Substitutions in a minibinder against a DinB family protein

The target is a DinB family protein from Bacteroidota.

Target sequence: METPQSSKLEIIIPAFRMHTQNFINVLDGISEEDALKRIDGKTNHIIWMAGNFVNVRYGMGYILGLPDLDPYQDFFFMGKTLDENFAYPTIKELKDSFHAISPKVYQKLLEATDEQLAEIFKIDMNISFIKENKLNFIGMCIGREDYLCGQMGLMRRLLDYSGMKYDVNYEIRY

Starting minibinder sequence: MTKAEELEKVFKEAEPKLSDIQKSAIKSQIERLKNGEGPNPEFVPFFPMFFGDDLSNPRVYELYRVLKE

Modelled complex:
């Protein structure tokens, strides 16, 4: 397994790689129709959750200096995206976007130096115990991916699918 | 209407449904705008992470729109 230049990312790299597998696993077998279902009108749907996961990968890229823009970010913002007649991206489109950005982010994580990770990254959330630097926000992005996988895993069960599997495709190296 | 005034107006409407941390973040953007600065360029890309879970609240979308534009 590739070793990051910064030892501060040693636990992040395996988590990032496993989350790539989790994104694939949590979407496995879900029809496009089921991916747009909400439970009792109270939940987000799987397309929203998967789109948020892809957005987190673009956010990590942004922290690390990638110029790539999430093509679906404005789509997932609020009042326009809740219209039942509005065209959401498909699972396939989200998977394509995920696999376009994730290897780039992975390479940047491996290359990141202690100096880059210590750079100020101030987003003005004003949480006193969070030092606002690139390292800490990368860690928060990893946590957000677990949160989203947890939501999708629950949705799988509510939609009568099996829970998320922890399968590994070793051909995917990011 | 200035962007600061527009953001304050939208914020007042959204405020009852925001957490204290969310309110603090928007107040920081209002303060930046009042000081002649643009919205924090690092904040806008992460708006979905911190505000995006409430799909049904158009007031949150208006916050994003004002900050993005």
């Amino acid at each position: 397994m590739e070793t990051p230049q910064s030892s501060k990312l040693e636990i992040i790299i395996p988590a990032f790689r496993m989350h790539t597998q989790n994104f694939i696993n949590v979407l496995d077998g879900i029809s496009e129709e089921d991916a747009l279902k909400r439970i009792d009108g109270k939940t987000n749907h799987i397309i929203w959750m998967a789109g948020n996961f892809v957005n987190v990968r673009y956010g990590m890229g942004y922290i690390l200096g990638l110029p790539d823009l999430d093509p679906y970010q404005d789509f997932f913002f609020m009042g326009k995206t809740l219209d039942e007649n509005f065209a959401y991206p498909t699972i396939k489109e989200l998977k394509d976007s995920f696999h376009a950005i994730s290897p780039k982010v992975y390479q940047k994580l491996l290359e990141a130096t202690d100096e880059q990770l210590a750079e100020i990254f101030k987003i003005d959330m004003n949480i006193s115990f969070i030092k606002e630097n690139k390292l800490n926000f990368i860690g928060m992005c990893i946590g957000r991916e677990d949160y989203l996988c947890g939501q999708m895993g629950l949705m799988r069960r509510l939609l009568d699918y099996s829970g998320m599997k922890y399968d590994v495709n070793y051909e995917i190296r990011y | 209407m200035t962007k600061a005034e527009e953001l304050e107006k939208v914020f007042k409407e959204a405020e009852p449904k925001l957490s204290d941390i969310q309110k603090s973040a928007i107040k920081s953007q209002i303060e930046r705008l009042k000081n002649g600065e643009g919205p924090n360029p690092e904040f806008v890309p992460f708006f979905p992470m911190f505000f995006g879970d409430d799909l049904s609240n158009p007031r949150v979308y208006e916050l994003y729109r004002v900050l993005k534009e």

All structures and outcomes here are a model's predictions, plausible but not verified by experiment.

The first variant is Y61F, at a tyrosine in the binder's helix 4 that rests against target Phe77 and Met78. The predicted consequence is preserved binding, and the starting design remains the current lead. Phenylalanine keeps both contacts and also meets target Gly79, which suggests that the hydroxyl contributes little.

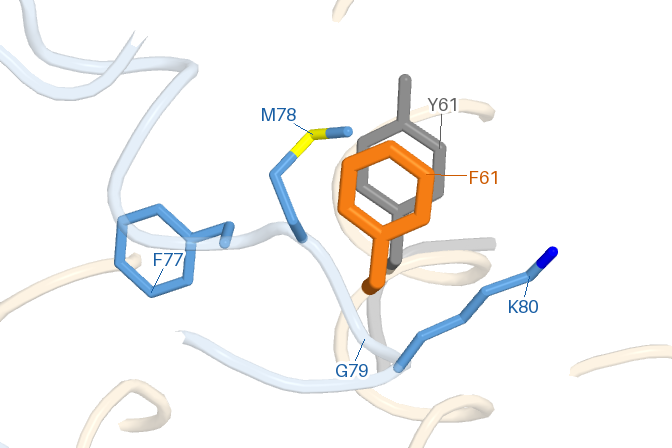
Y61F is shown with the old side chain in gray, the new one in orange, and target Phe77, Met78, Gly79 and Lys80 in blue. The close-ups each come from a single predicted structure, whose polar contacts are dashed; the discussion ignores those that don't recur across predictions.

A14I enlarges a helix 1 alanine that has no stable contact with the target. In the model it seems to diminish affinity, and it is dropped. The isoleucine makes no stable contact either, but binder Ala25 leaves target Met125, and the hydrogen bond to target Asp124 passes from binder Gln29 to Ser28. The extra bulk may nudge helix 2 from within the binder.

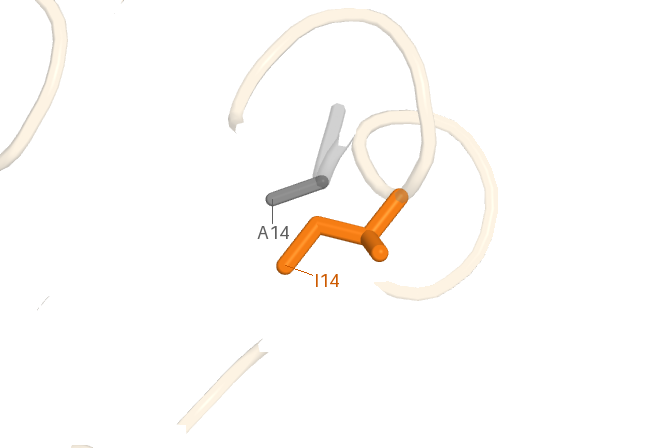
A14I is shown with no target residue close enough to draw.

A25G/P45V/P48W/N57D alters four binder sites. Ala25 in helix 2 touches target Met125. In helix 3, Pro45 grazes target Asn55, Tyr62 and Gln73, and Pro48 lies against target Gln73 and Phe77. Asn57, in a loop, has no steady partner. With these substitutions predicted affinity rises, and the variant becomes the current lead. Yet Gly25 and Val45 only brush the target, and the new Trp48 and Asp57 make no lasting contact. Binder Ser24 and Ser28 gain hydrogen bonds to the target backbone, while other contacts disappear. Removing two prolines may let helix 3 settle differently, but the contacts single out no substitution.

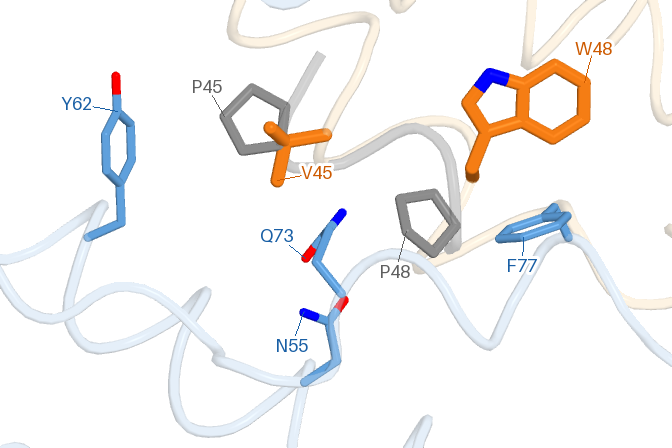
P48W and P45V are shown with target Asn55, Tyr62, Gln73 and Phe77.

Next is E42W/F43Y/V45H/L55I. In binder helix 3, Glu42 hydrogen-bonds to target Tyr62 and touches Phe121, Phe43 meets target Ile123, and Val45 skims target Gln73. Binder loop residue Leu55 sits against target Phe76 and Phe77. Adding this set is expected to make binding weaker, so it is not kept. Trp42 retains the aromatic neighbours without the hydrogen bond, Tyr43 all but leaves Ile123, His45 reaches Tyr62, and Ile55 meets target Trp48 and Phe77. Larger side chains may crowd helix 3, though their effects cannot be separated here.

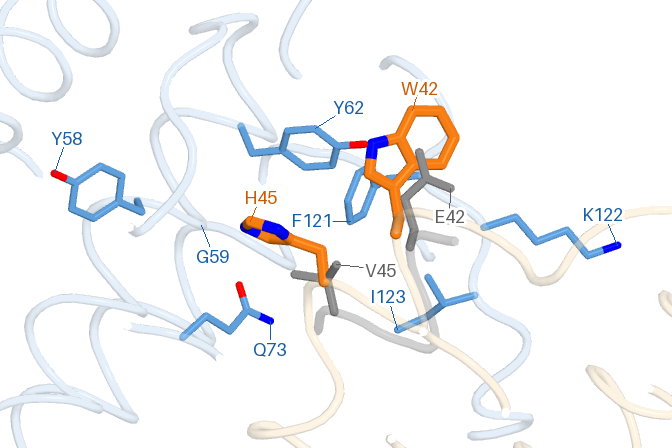
E42W and V45H are shown with target residues including Tyr62, Gln73, Phe121 and Ile123.

Let's talk about S24W/F43Y/F51L/D53Y. Binder Ser24 hydrogen-bonds to the target backbone at Met125 and Asn126, while binder Phe43 and Phe51 touch target Ile123 and Met125, respectively. Asp53, in the loop after binder helix 3, forms a salt bridge with target Arg144 and hydrogen bonds to Asn44 and Tyr147. The set hurts predicted binding badly and is discarded. The binder adopts a different pose, with Trp24 beside target Tyr58 and Tyr62, Tyr43 and Leu51 around target Phe77, and Tyr53 without a stable partner. Trading two small polar residues for large rings may be incompatible with the earlier fit.

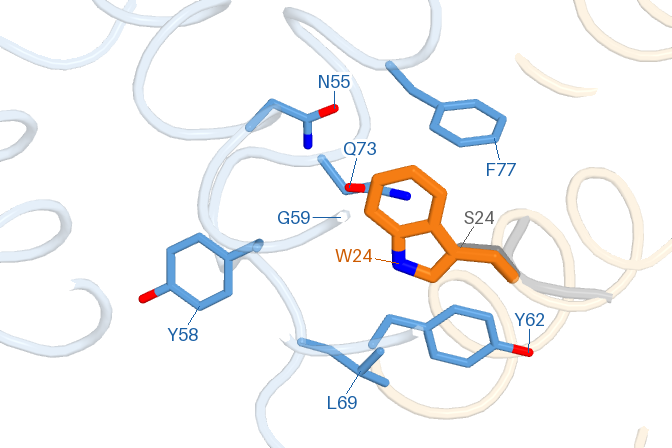
S24W is shown with the old binder laid onto the new pose, near target Tyr58, Gly59, Tyr62, Gln73 and Phe77.

S28K/E42P replaces two hydrogen-bonding binder residues: Ser28 in helix 2 bonds to the backbone of target Asp124, and Glu42 to target Tyr62. The computed consequence is stronger binding, making this the current lead. Lys28 lies against Asp124, a sensible place for a positive charge, although no salt bridge appears. Pro42 nestles among target Tyr62, Phe121 and Ile123, and binder Trp48 now reaches target Asn52 and Phe76. Proline is well tolerated near the start of a helix and probably suits this nonpolar patch, but either substitution could account for the gain.

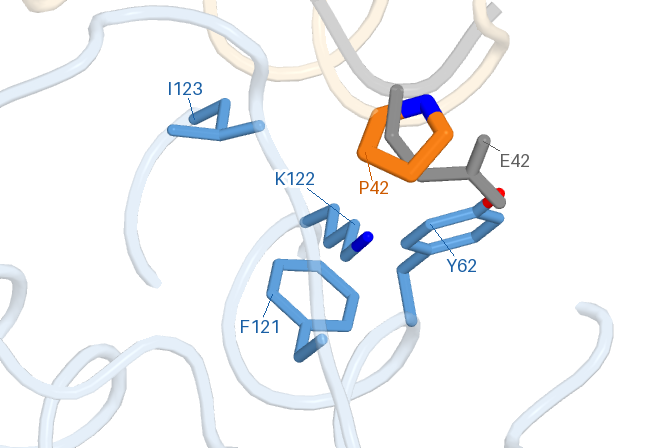
E42P is shown with target Tyr62, Phe121, Lys122 and Ile123.

Y64L removes a helix 4 tyrosine that hydrogen-bonds to target Gln73 and Asp74 and leans on Phe77. It seems to leave modelled affinity intact, and the current lead stays as it is. Leucine keeps only the Phe77 contact, and the salt bridge from binder Asp53 to target Arg144 also lapses. Hydrophobic cover for Phe77 may be the main job of position 64.

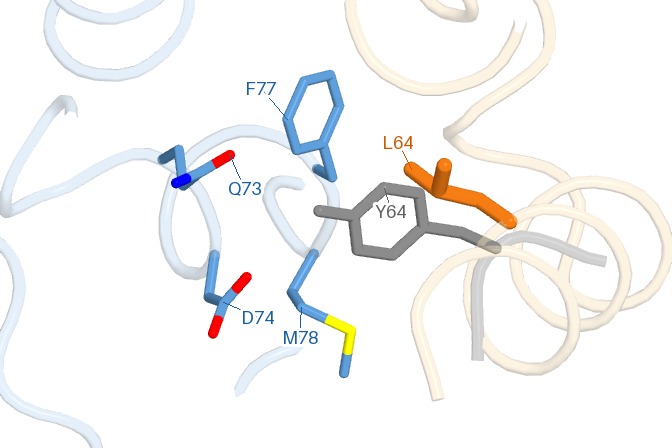
Y64L is shown with target Gln73, Asp74, Phe77 and Met78.

V45H now comes alone, at a helix 3 valine that in the current lead sits against target Tyr62. Through this substitution predicted affinity falls, so valine stays. Histidine keeps the Tyr62 contact and adds a hydrogen bond to the backbone of target Gly59, so the contacts do not explain the loss. Perhaps stripping water from the polar ring costs more than the bond returns.

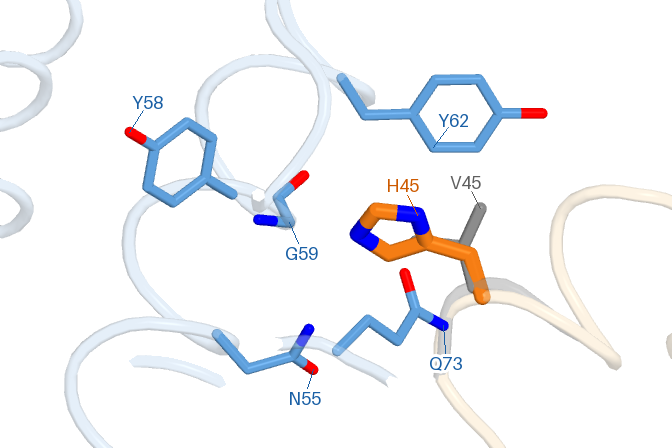
V45H is shown with target Asn55, Tyr58, Gly59, Tyr62 and Gln73.

V44N changes the neighbouring valine, whose backbone hydrogen-bonds to target Gln73. Adding it should make binding weaker, according to the model, and it is left out. Asn44 only grazes Gln73, and binder Trp48 loses touch with target Phe76. Asparagine is a poor helix former and may disturb the backbone that positions both residues.

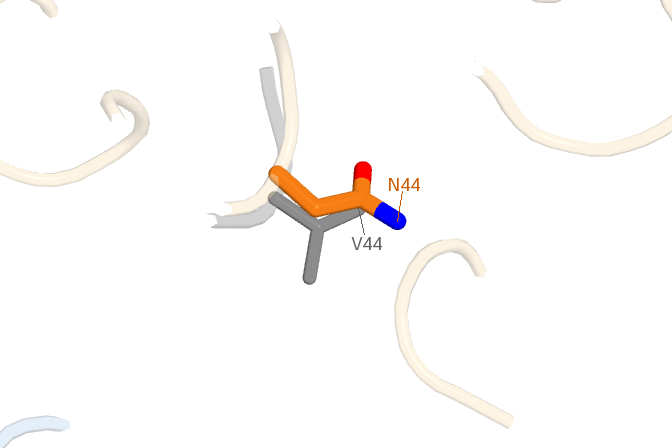
V44N is shown with no target residue near enough to appear.

Y64K returns to the helix 4 tyrosine that engages target Gln73, Asp74 and Phe77. This substitution hurts predicted binding and is not retained. Lysine still touches Phe77 but forms no salt bridge with Asp74, and binder Trp48 slips away from target Asn52 and Phe76. Since leucine gives up the same hydrogen bonds without penalty, the likelier problem is a flexible, charged side chain beside the aromatic ring.

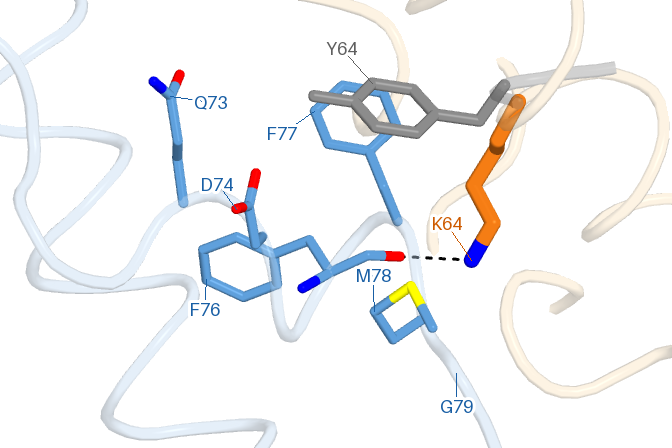
Y64K is shown with target residues including Gln73, Asp74, Phe76, Phe77 and Met78.

G52M puts a side chain on a binder loop glycine that only skirts target Asn44 and Trp48. The predicted consequence is strengthened binding, and this variant becomes the current lead. Met52 lies against target Trp48 and Phe77, and its backbone hydrogen-bonds to that tryptophan. Binder Asp53 and Leu55 gain backbone hydrogen bonds to target Asn44, and Leu55 exchanges target Phe77 for Arg38. The pliable, nonpolar methionine probably fills space by the two rings and helps seat the whole loop.

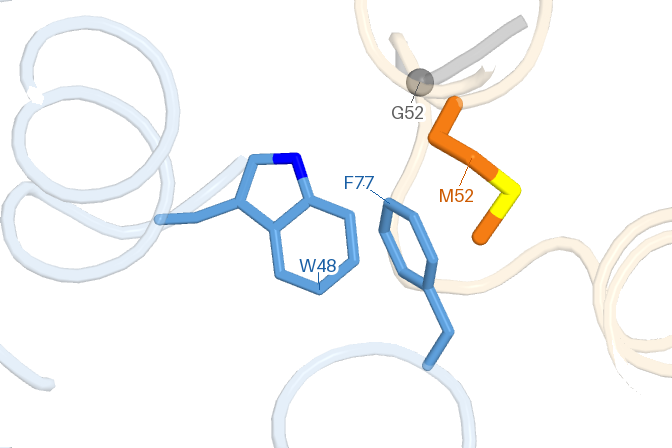
G52M is shown with target Trp48 and Phe77.

V60I/E62R changes two helix 4 residues, neither in steady contact with the target. The pair seems to diminish predicted affinity sharply and is set aside. The new residues also lack stable partners, but the backbone hydrogen bonds from binder Val44 and Met52 vanish, as does the contact between binder Trp48 and target Trp48. Added bulk or reversed charge may shift the binder's own structure, though direct contacts cannot explain so large a loss.

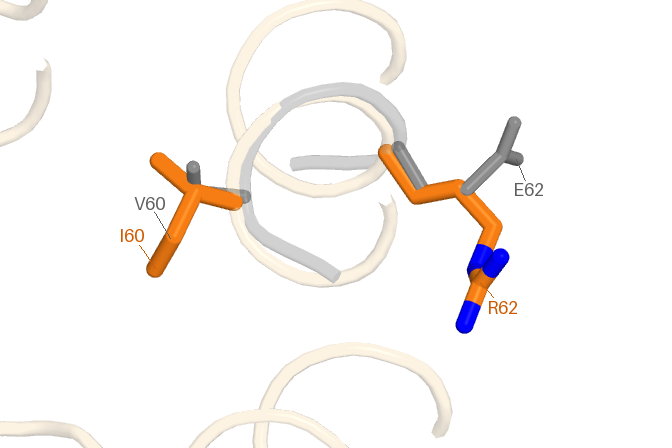
V60I and E62R are shown with no target residue within drawing range.

F43K/F47L/Y64Q/K68R spans binder helices 3 and 4. Phe43 touches target Met125, Phe47 brushes target Gln73 and Phe77, Tyr64 engages target Gln73, Asp74, Phe77 and Met78, and Lys68 forms a salt bridge with that same Asp74. With the binder so modified, its computed affinity falls steeply, and the current lead stands. The model cannot place this variant reliably, so there are no new contacts to read. Losing three aromatic rings together may undermine both the interface and the fold.

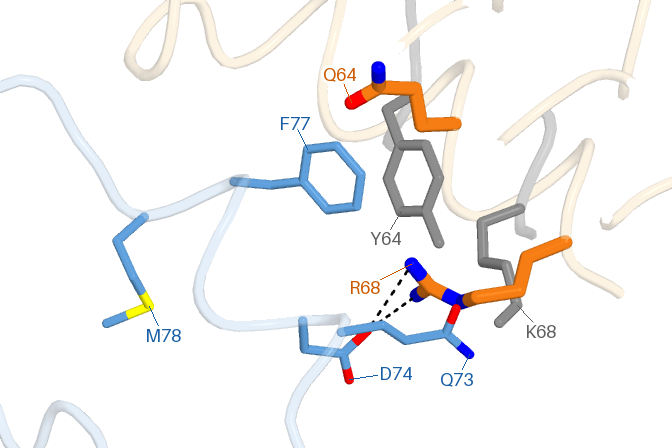
Y64Q and K68R are shown with target Gln73, Asp74, Phe77 and Met78.

In S24L/F43L/F46M/W48T, the original Ser24 lightly touches target Asp124 and Asn126, and Phe43 rests on target Met125. Binder Phe46 fits among target Gly59, Ile63, Phe121, Ile123 and Cys141, while binder Trp48 is now surrounded by target Trp48, Gly51, Asn52, Asn55, Phe76 and Phe77. Adding these substitutions is predicted to make binding far weaker, and none is kept. Again no dependable pose emerges. Methionine and threonine probably cannot fill the spaces those two rings occupy, although neither is tested alone.

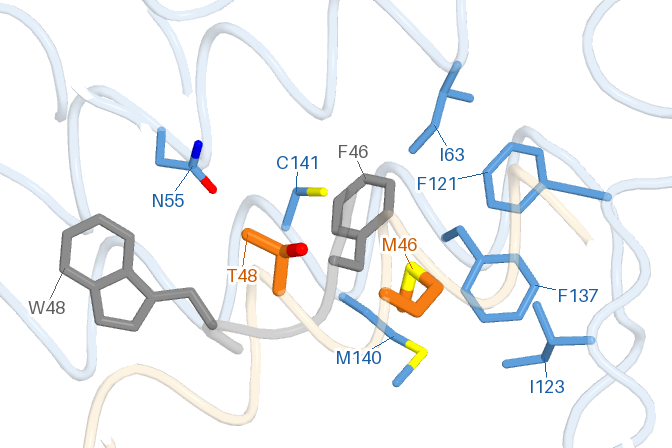
W48T and F46M are shown with target residues including Asn55, Ile63, Phe121, Ile123 and Cys141.

Let's turn to S24T/D53A/L55S/Y64F. Binder Ser24 has only its glancing contacts, but Asp53 bonds to target Asn44, Arg144 and Tyr147. Binder Leu55 lies along target Arg38, Asn44, His45 and Trp48, and binder Tyr64 hydrogen-bonds to target Gln73 and Asp74. The combination greatly hurts modelled binding and is not carried forward. Thr24 grazes target Asn126, Ala53 touches only target Trp48, Ser55 has no steady partner, and Phe64 keeps just target Phe77. Given the earlier tolerance of leucine at position 64, releasing the loop is the likelier cause.

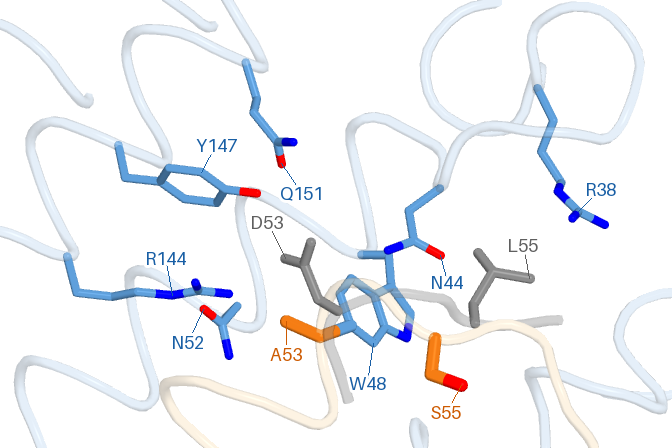
D53A and L55S are shown with target residues including Arg38, Asn44, Trp48, Arg144 and Tyr147.

The best design overall carries A25G/S28K/E42P/P45V/P48W/G52M/N57D. It is predicted to bind far better than the start, with a confidently modelled interface.

Final sequence: MTKAEELEKVFKEAEPKLSDIQKSGIKKQIERLKNGEGPNPPFVVFFWMFFMDDLSDPRVYELYRVLKE

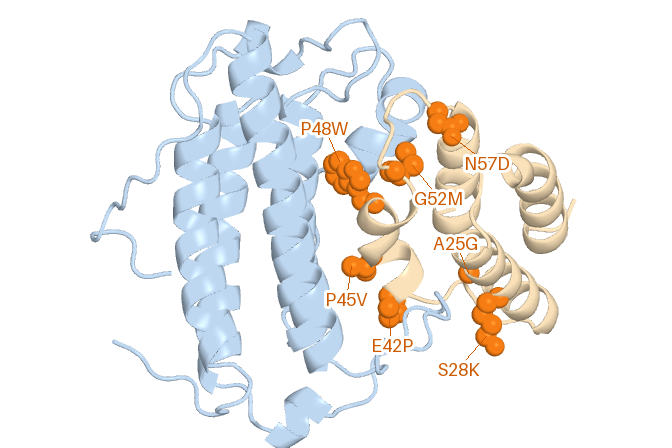
The whole final complex is shown with the target in pale blue, the binder in pale orange, and side chains that differ from the start as orange spheres.

Against this target, the predictions favor a largely hydrophobic helix 3 followed by a well-seated loop. Binder Pro42, Phe46 and Phe50 cover the target patch around Phe121, Ile123 and Met125, while binder Trp48 and Met52 engage target Trp48 and Phe77. Methionine at 52 is the one gain isolated by a single substitution. The case for large rings at 46 and 48, aspartate at 53 facing target Arg144 and Tyr147, and leucine at 55 rests on contacts and combined substitutions. At the edges, binder Lys28, Gln29 and Asn40 give target Asp124 polar partners, position 61 accepts tyrosine or phenylalanine, and position 64 accepts tyrosine or leucine.

The predictions disfavor asparagine at binder position 44, histidine at 45, lysine at 64, and removing several interface rings or loop anchors at once. They also counsel care away from the interface, where A14I and V60I/E62R weaken modelled binding without making any steady contact with the target.